User: The target is a DUF424 family protein from a Candidatus Woesearchaeota archaeon: MIVKEHRHPDGKIVLAVCDSDLVGKKFEEGDKQLNLASSFYKGSEQEDLTVGDMMRNSDSVSIVGPKAIQLGLNEGIIEQESILTIAGIPYATTPLEKDI

The starting design is a 93-residue minibinder: LKKLAKKIEKLFKFAIKGMDPEVRKKILKKAKKFAKKLAKEKDVSKMFKEAKKFKKLLQKNFPKEWDDPKVADRLDFLFQVIFLMIVKLEKSQ

Co-folded model of the target and the binder:
């Protein structure tokens, strides 16, 4: 999987996770867009175990693709109900802040 | 929908941290107006169109900020979250 760690100015970490075969592509469905050609997903290849550790250590994750989504489910980072699709591509994003 | 507008304002405040203070003020003013407009919208399709328009507006009015990769990545993530929130509302209808 391709992963990129984004550190925000307040110290929060957002992890971009995308299936390697989807990185660099764009998908549209009506008015909806999924742009995986953005530099946001332009990270480095990592093994599933490493990606799982990175997900658990991040404040928020943006997860795109069937393989990445399955890993997010297996790690308990996302729930099935949180998964959305655009043009048949599953993706999910967790909140940036904890519930109070 | 009040919850949606509040979340959008919070997202913009985080995304624009570290920018020039005058640029941050201009973006936040536009973002508050956008969030209020989006929260009043009943048609999910129009919500998507409004979000796309606002992204294009920011790219046009603040092109130098979008040329900075760190800033561009934060703003791209921000709009991804906004689009997901709108898709979630569509599914709940």
């Amino acid at each position: 999987m391709i992963v990129k760690e984004h550190r925000h100015p307040d110290g929060k970490i957002v992890l971009a996770v995308c299936d390697s075969d989807l990185v660099g592509k764009k998908f549209e469905e009506g008015d909806k867009q999924l742009n995986l050609a953005s530099s946001f997903y332009k990270g480095s290849e990592q093994e599933d175990l490493t990606v799982g550790d990175m997900m658990r250590n991040s404040d928020s994750v943006s997860i795109v693709g069937p393989k990445a989504i399955q890993l997010g489910l297996n790690e308990g980072i996302i729930e099935q109900e949180s998964i959305l699709t655009i043009a048949g591509i599953p993706y999910a994003t967790t909140p940036l802040e904890k519930d109070i | 929908l009040k919850k949606l507008a509040k979340k959008i304002e919070k997202l913009f405040k985080f995304a624009i941290k570290g920018m020039d203070p005058e640029v941050r003020k201009k973006i936040l003013k536009k973002a508050k107006k956008f969030a209020k407009k989006l929260a009043k919208e009943k048609d999910v399709s129009k919500m998507f169109k409004e979000a796309k328009k606002f992204k294009k507006l920011l790219q046009k009015n603040f092109p130098k900020e979008w040329d900075d990769p760190k800033v561009a990545d934060r703003l791209d993530f921000l709009f991804q979250v906004i689009f997901l929130m709108i898709v979630k509302l569509e599914k709940s209808q």

Where do they meet?

Advisor: The binder's fifth helix lies across target strands bearing His6, Val14, Tyr91 and Thr93, and against a short helix containing Phe40. Its third helix meets target Asp31 and Lys32. All structures and outcomes here are predictions, with no measured affinities behind them.

User: What comes of mutating binder alanine 31 to glycine, lysine 52 to arginine and aspartate 73 to asparagine?

Advisor: Ala31 has no stable contact, Lys52 hydrogen-bonds to target Asp31's backbone, and Asp73 engages target Lys4, His6, Ser39 and Phe40. The mutant is predicted to bind worse and cannot be placed reliably. Losing Asp73's salt bridge to Lys4 may contribute.

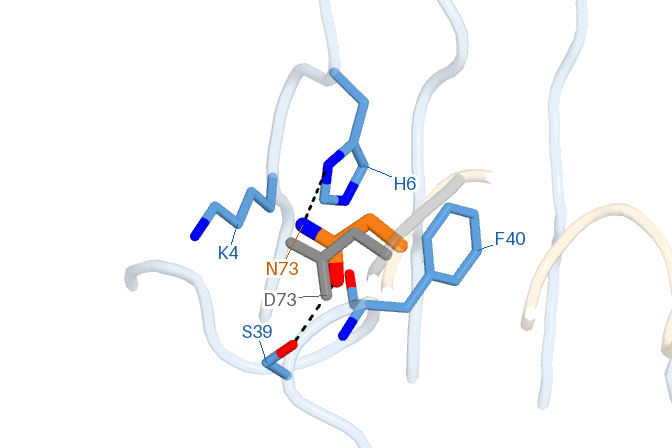
Aspartate 73 to asparagine, old side chain gray and new orange, with target Lys4, His6, Ser39 and Phe40 in blue. In every panel, a dashed line is a polar contact in that particular model; the text follows the consensus of the predictions, so the two can differ.

User: And lysine 52 to arginine, arginine 74 to tyrosine and valine 87 to glycine?

Advisor: On the target, Lys52 meets Asp31, Arg74 rests against His8 and Pro9, and Val87 touches Lys32 and Leu84. Predicted affinity is lower. No dependable pose emerges to explain why, though glycine can destabilize a helix.

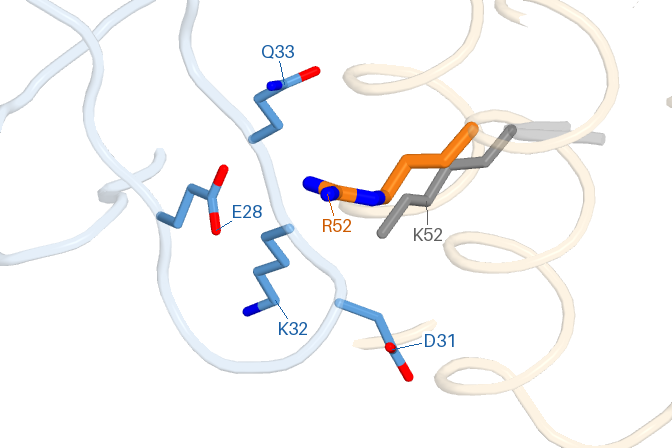
Lysine 52 to arginine, near target Asp31, Lys32 and Gln33.

User: What about glutamate 90 to threonine alone?

Advisor: Glu90 forms a salt bridge with target Lys32. Replacing it is a predicted loss. The binder's placement becomes uncertain, but short, neutral threonine cannot supply that charge pair, which suggests the pair is useful.

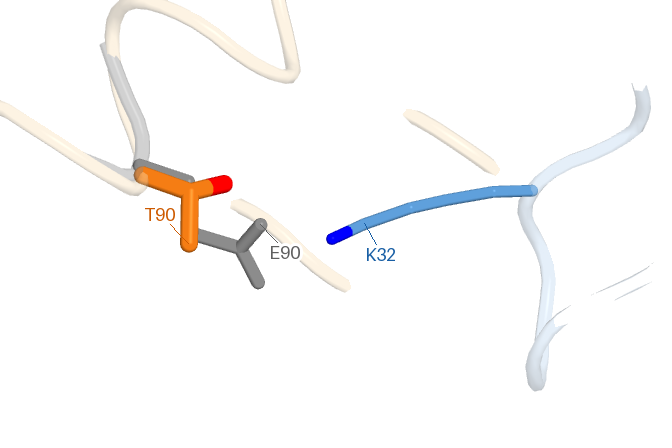
Glutamate 90 to threonine, overlaid on the earlier pose beside target Lys32.

User: How does arginine 74 to tryptophan fare?

Advisor: Arg74 lies against target His8 and Pro9. The modelled interface improves, and this mutant becomes the baseline. Trp74 covers target His6, Arg7, His8 and Val14, while binder Phe14 and Lys17 gain contacts with His8. A broad aromatic ring probably fits this surface better than a flexible, charged chain.

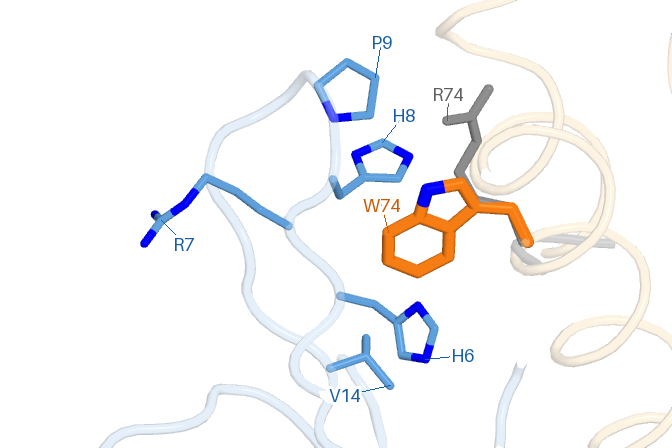
Arginine 74 to tryptophan, among target His6, Arg7, His8, Pro9 and Val14.

User: Take tryptophan 74 to phenylalanine, aspartate 76 to glutamate and valine 87 to glycine.

Advisor: Trp74 covers that histidine patch, Asp76 hydrogen-bonds to target Ser38, and Val87 touches target Leu84. Predicted affinity is essentially unchanged, so the baseline stays. Phe74 loses target Arg7 and Glu76 loses the hydrogen bond, but binder Lys52 gains a salt bridge to target Asp31. Such changes may offset one another.

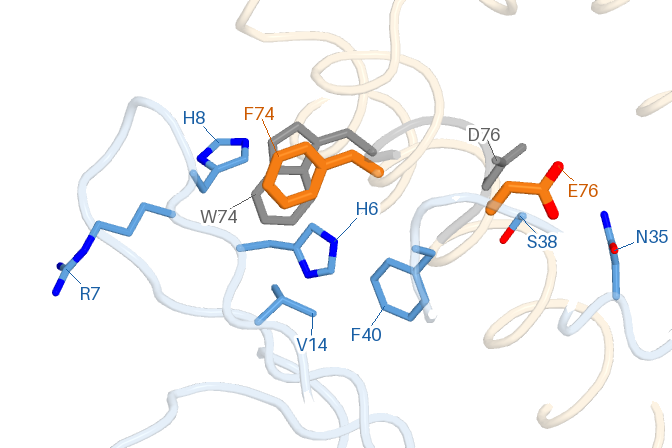
Tryptophan 74 to phenylalanine and aspartate 76 to glutamate, with target His6, His8, Val14 and Ser38.

User: What of tryptophan 74 to glutamate, aspartate 76 to glutamine and phenylalanine 83 to asparagine?

Advisor: The originals meet the target's histidine patch, Ser38 and Gln33, respectively. This mutant is far inferior by the score and has no trustworthy pose. Exchanging a large ring for a carboxylate plausibly sacrifices packing, although the other mutations could share responsibility.

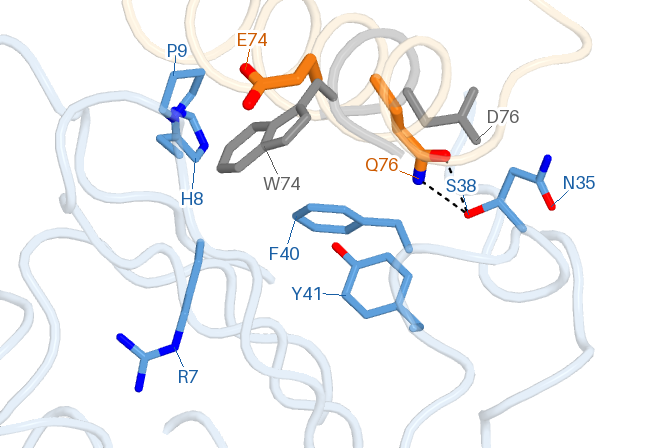
Tryptophan 74 to glutamate and aspartate 76 to glutamine, near target Arg7, His8, Ser38 and Phe40.

User: And proline 69 to glutamate?

Advisor: Pro69 only grazes target Ser39. The predicted loss is large, and the binder's position becomes unclear. So faint a contact does not explain the result.

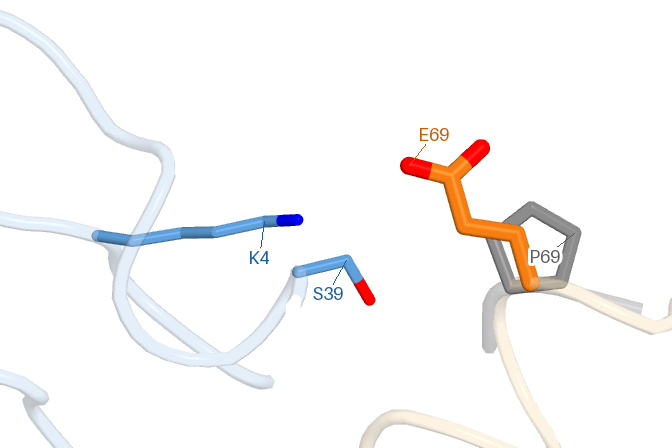
Proline 69 to glutamate, beside target Lys4 and Ser39.

User: How about lysine 52 to arginine, phenylalanine 83 to glutamine and leucine 84 to serine?

Advisor: Lys52 contacts target Asp31 and Gln33, Phe83 also touches Gln33, and binder Leu84 sits against target Leu84 and Tyr91. The mutant is predicted to bind better, and all three mutations enter the baseline. Arg52 keeps the backbone bond to Asp31 and Ser84 makes little contact, while Gln83 touches target Lys32 and hydrogen-bonds to Gln33's backbone. An amide may suit this exposed strand, but its contribution is not isolated here.

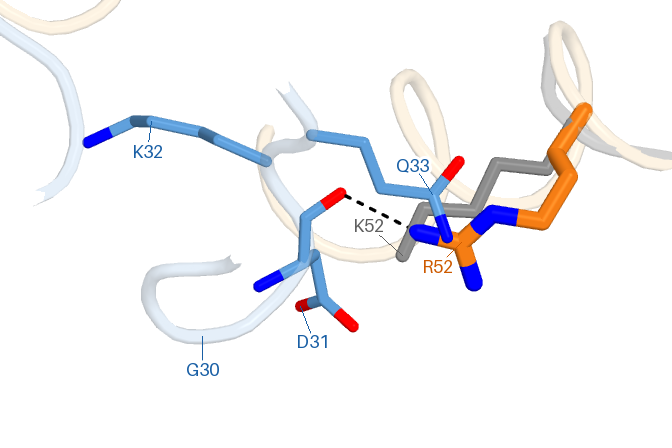
Lysine 52 to arginine, alongside target Gly30, Asp31, Lys32 and Gln33.

User: What follows from phenylalanine 14 to histidine, glutamine 83 to phenylalanine and valine 87 to isoleucine?

Advisor: On the target, Phe14 meets His8 and Leu96, Gln83 meets Lys32 and Gln33, and Val87 meets Lys32 and Leu84. The modelled interface deteriorates sharply. His14 adds a hydrogen bond to target Asp10 and Ile87 reaches target Ile86, but Phe83 loses the backbone bond and Trp74 leaves target His6 and Arg7. Those losses seem to outweigh the additions.

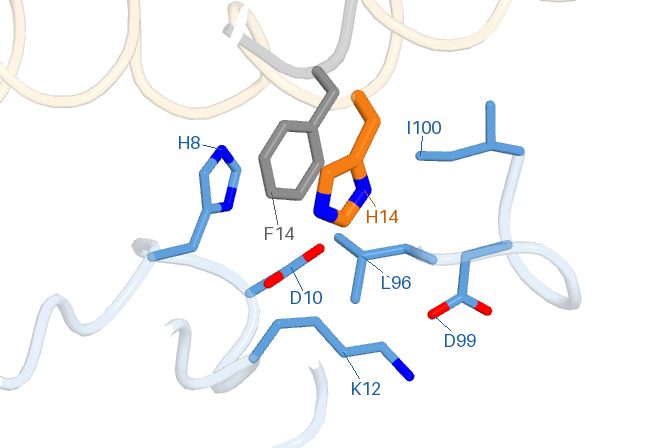
Phenylalanine 14 to histidine, with target His8, Asp10, Lys12 and Leu96.

User: Consider serine 84 to glutamine, glutamate 90 to histidine and lysine 91 to isoleucine.

Advisor: Ser84 brushes target Leu84 and Tyr91, Glu90 pairs with target Lys32, and Lys91 skims target Ile83 and Leu84. The mutant is inferior by the score. Gln84 gains hydrogen bonds to target Thr93, yet neither His90 nor Val87 holds Lys32, which may cost more.

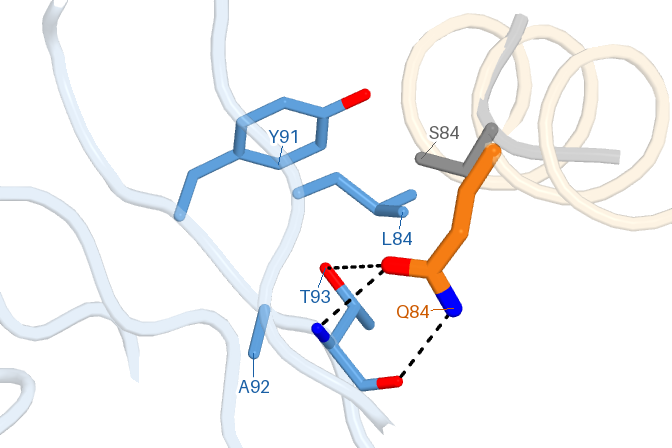
Serine 84 to glutamine, near target Leu84, Tyr91 and Thr93.

User: What does lysine 17 to arginine do?

Advisor: Lys17, in the first helix, leans on target His8. Predicted affinity is lower. Arg17 keeps that contact and adds a salt bridge to target Asp10, so the contacts leave the loss unexplained. An extra charge pair is not automatically a benefit.

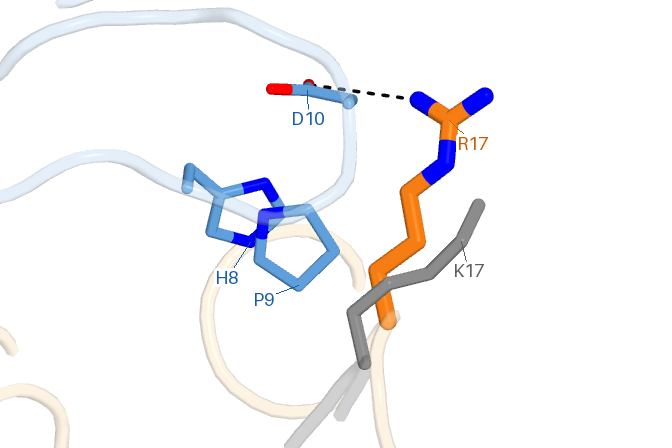
Lysine 17 to arginine, beside target His8, Pro9 and Asp10.

User: And arginine 52 to lysine, glutamate 90 to arginine and lysine 91 to alanine?

Advisor: Arg52 contacts target Asp31 and Gln33, Glu90 pairs with target Lys32, and Lys91 lightly meets target Ile83 and Leu84. This mutant is predicted to bind much worse. The binder shifts, and although Lys52 pairs with Asp31, Arg90 has no lasting partner and Asp73 loses its bond to target Phe40's backbone. Placing a positive charge near Lys32 is a likely contributor.

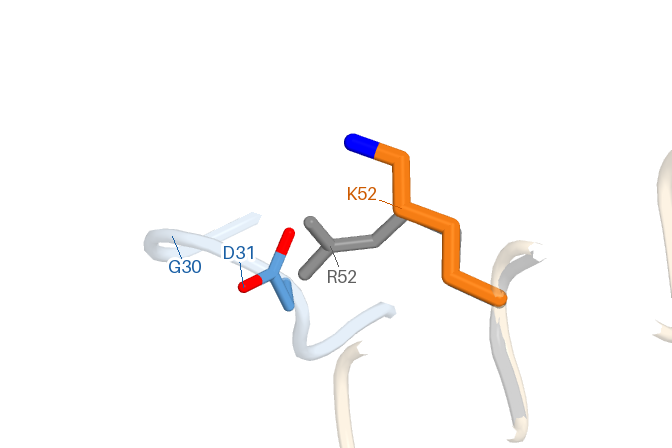
Arginine 52 to lysine near target Gly30 and Asp31, with the old binder overlaid on the new pose.

User: What about proline 63 to alanine, proline 69 to glutamate and glutamine 80 to leucine?

Advisor: Neither proline holds a stable contact in this baseline, and Gln80 hydrogen-bonds to target Tyr41. The result is a predicted gain, making this the baseline. Ala63 stays off the target, Glu69 pairs with target Lys4 and touches Ser39, and Leu80 rests against target Tyr91. Both nonpolar packing and charge pairing could help. However, Glu69 alone is a large predicted loss in an earlier baseline, so any benefit from it seems to depend on context.

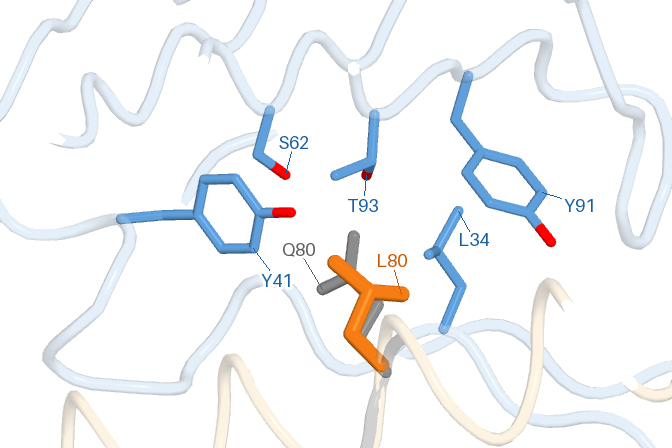
Glutamine 80 to leucine, among target Leu34, Tyr41, Ser62 and Tyr91.

User: How do aspartate 76 to glutamate, valine 81 to serine and lysine 88 to arginine fare?

Advisor: On the target, Asp76 bonds to Ser38, Val81 grazes Thr93, and Lys88 lies against Leu84. The modelled interface deteriorates. Arg88 gains a bond to target Ser82's backbone, but Glu76 touches Ser38 without a hydrogen bond, and binder Phe77 loses Thr93. These losses may loosen the middle of the helix against the target.

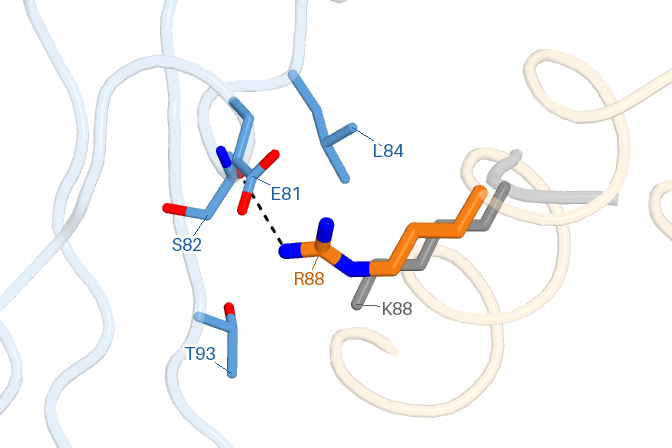
Lysine 88 to arginine, near target Glu81, Ser82 and Leu84.

User: Suppose valine 71 to isoleucine accompanies aspartate 76 to glutamate and valine 81 to serine.

Advisor: Val71 has no regular target partner, while Asp76 bonds to target Ser38 and Val81 skims target Thr93. Predicted affinity is much lower. Ile71 gains no contact, the Ser38 bond and Phe77's contact with Thr93 vanish again, and binder Ser45 loses its bond to target Asp31. The repetition casts suspicion on the shared mutations without separating them.

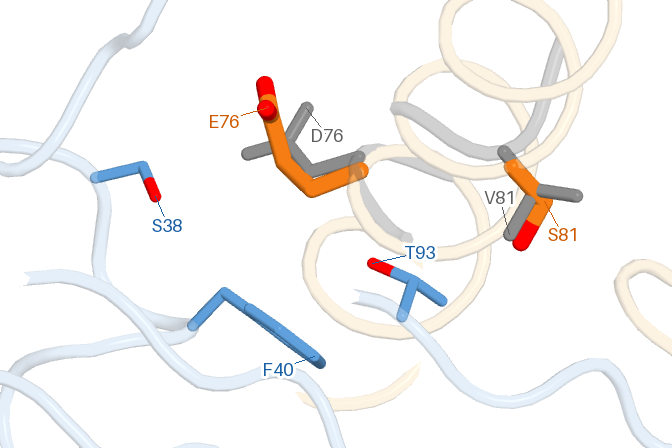
Aspartate 76 to glutamate and valine 81 to serine, with target Ser38, Phe40 and Thr93.

User: What of phenylalanine 14 to glycine, lysine 49 to asparagine and aspartate 76 to leucine?

Advisor: Phe14 contacts target His8 and Leu96, Lys49 touches target Asp31, and Asp76 bonds to target Ser38. A large predicted loss follows. Those contacts disappear, leaving Gly14 brushing target Asp10 and Leu76 against target Phe40. Binder Lys17 and Trp74 also lose contacts, so Phe14 may help organize the packing around the histidines.

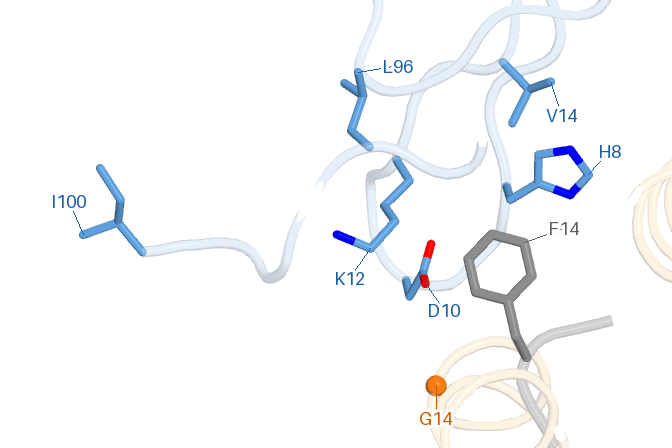
Phenylalanine 14 to glycine, near target His8, Asp10 and Leu96.

User: And phenylalanine 48 to asparagine?

Advisor: Phe48, in the third helix, lies over target Asp31 and Lys32. The mutant is far inferior by the score. Asn48 keeps only Asp31, and binder Ser84 loses a hydrogen bond that it makes to target Tyr91 in this baseline. The ring probably covers the hydrocarbon part of Lys32 in a way that a small amide cannot.

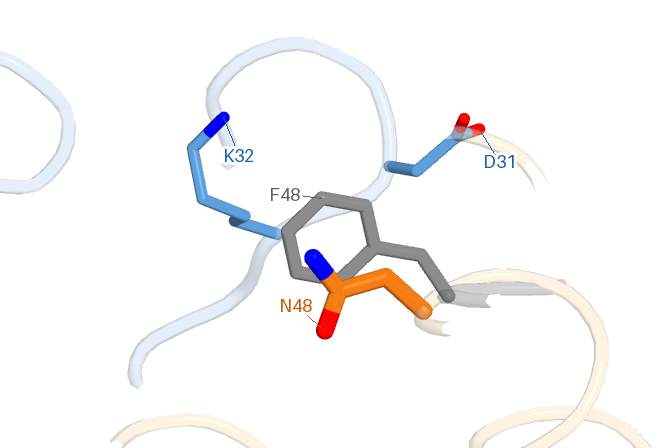
Phenylalanine 48 to asparagine, beside target Asp31 and Lys32.

User: What happens with tryptophan 74 to phenylalanine by itself?

Advisor: Trp74 spans target His6, Arg7, His8 and Val14. The mutant is predicted to bind far worse. Phe74 touches the same residues, while binder Phe77 gains target Ser62 and Ser84 loses its bond to target Tyr91. The smaller ring may fill the patch less fully, but the contacts explain little. In the earlier neutral mutant, the companion mutations or the different baseline may hide this cost.

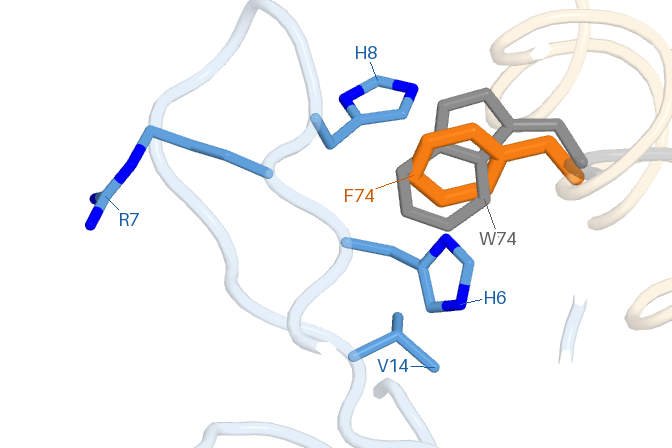
Tryptophan 74 to phenylalanine, among target His6, Arg7, His8 and Val14.

User: How about glutamine 83 to asparagine?

Advisor: Gln83 touches target Lys32 and bonds to the backbone of target Gln33. The modelled interface deteriorates greatly. Asn83 makes no lasting contact, and binder Phe77 and Ser84 lose target Thr93 and Tyr91, respectively. Asparagine carries the same amide on a chain one carbon shorter, so reach appears to be what matters.

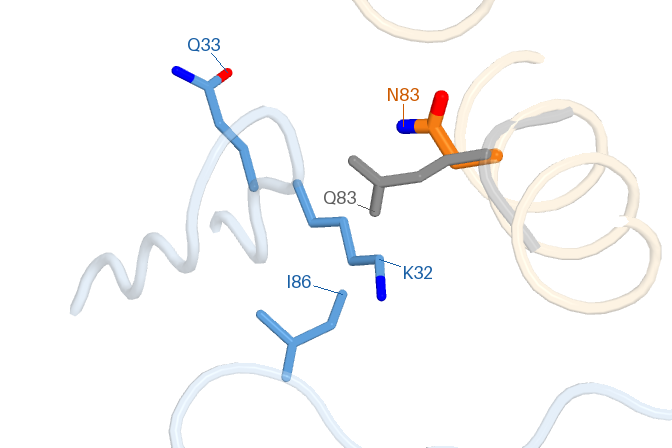
Glutamine 83 to asparagine, near target Lys32, Gln33 and Ile86.

User: Which design comes out best overall?

Advisor: The current baseline, carrying Arg52, Ala63, Glu69, Trp74, Leu80, Gln83 and Ser84, is far superior to the start by the score, and its interface is predicted with confidence.

Its sequence is: LKKLAKKIEKLFKFAIKGMDPEVRKKILKKAKKFAKKLAKEKDVSKMFKEARKFKKLLQKNFAKEWDDEKVADWLDFLFLVIQSMIVKLEKSQ

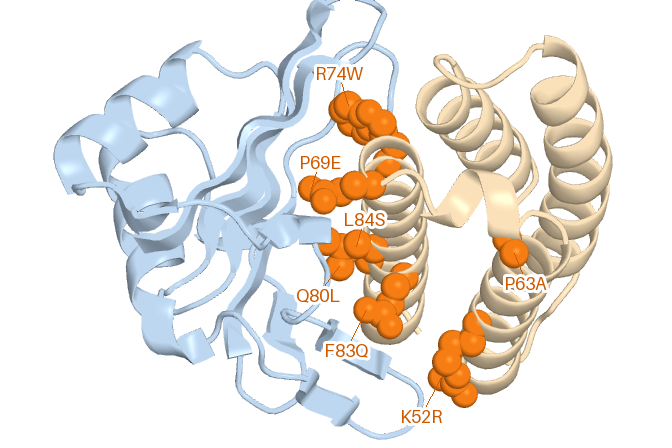
The whole final complex, with the target pale blue, the binder pale orange and side chains that differ from the start as orange spheres.

User: What does this target want from a binder?

Advisor: The clearest lessons come from single mutations. The predictions favor tryptophan at binder position 74 over the target's histidine patch. Around target Asp31, Lys32 and Gln33, they favor an aromatic ring at 48, a glutamine long enough to reach the backbone at 83, and a negative charge at 90.

Support is less direct for binder Phe14 against target His8, Asp73 paired with target Lys4, Asp76 bonded to target Ser38, and Leu80 against target Tyr91, because these change only in combinations. Binder Phe77, never mutated, supplies central packing against target Val14, Phe40 and Thr93.

The predictions disfavor shrinking 48, 74 or 83, removing or reversing the charge at 90, and arginine at 17. Glutamate at 69 appears in a predicted gain only alongside Ala63 and Leu80. Overall, they favor preserving the aromatic packing and backbone hydrogen bonds over adding polar contacts at their expense.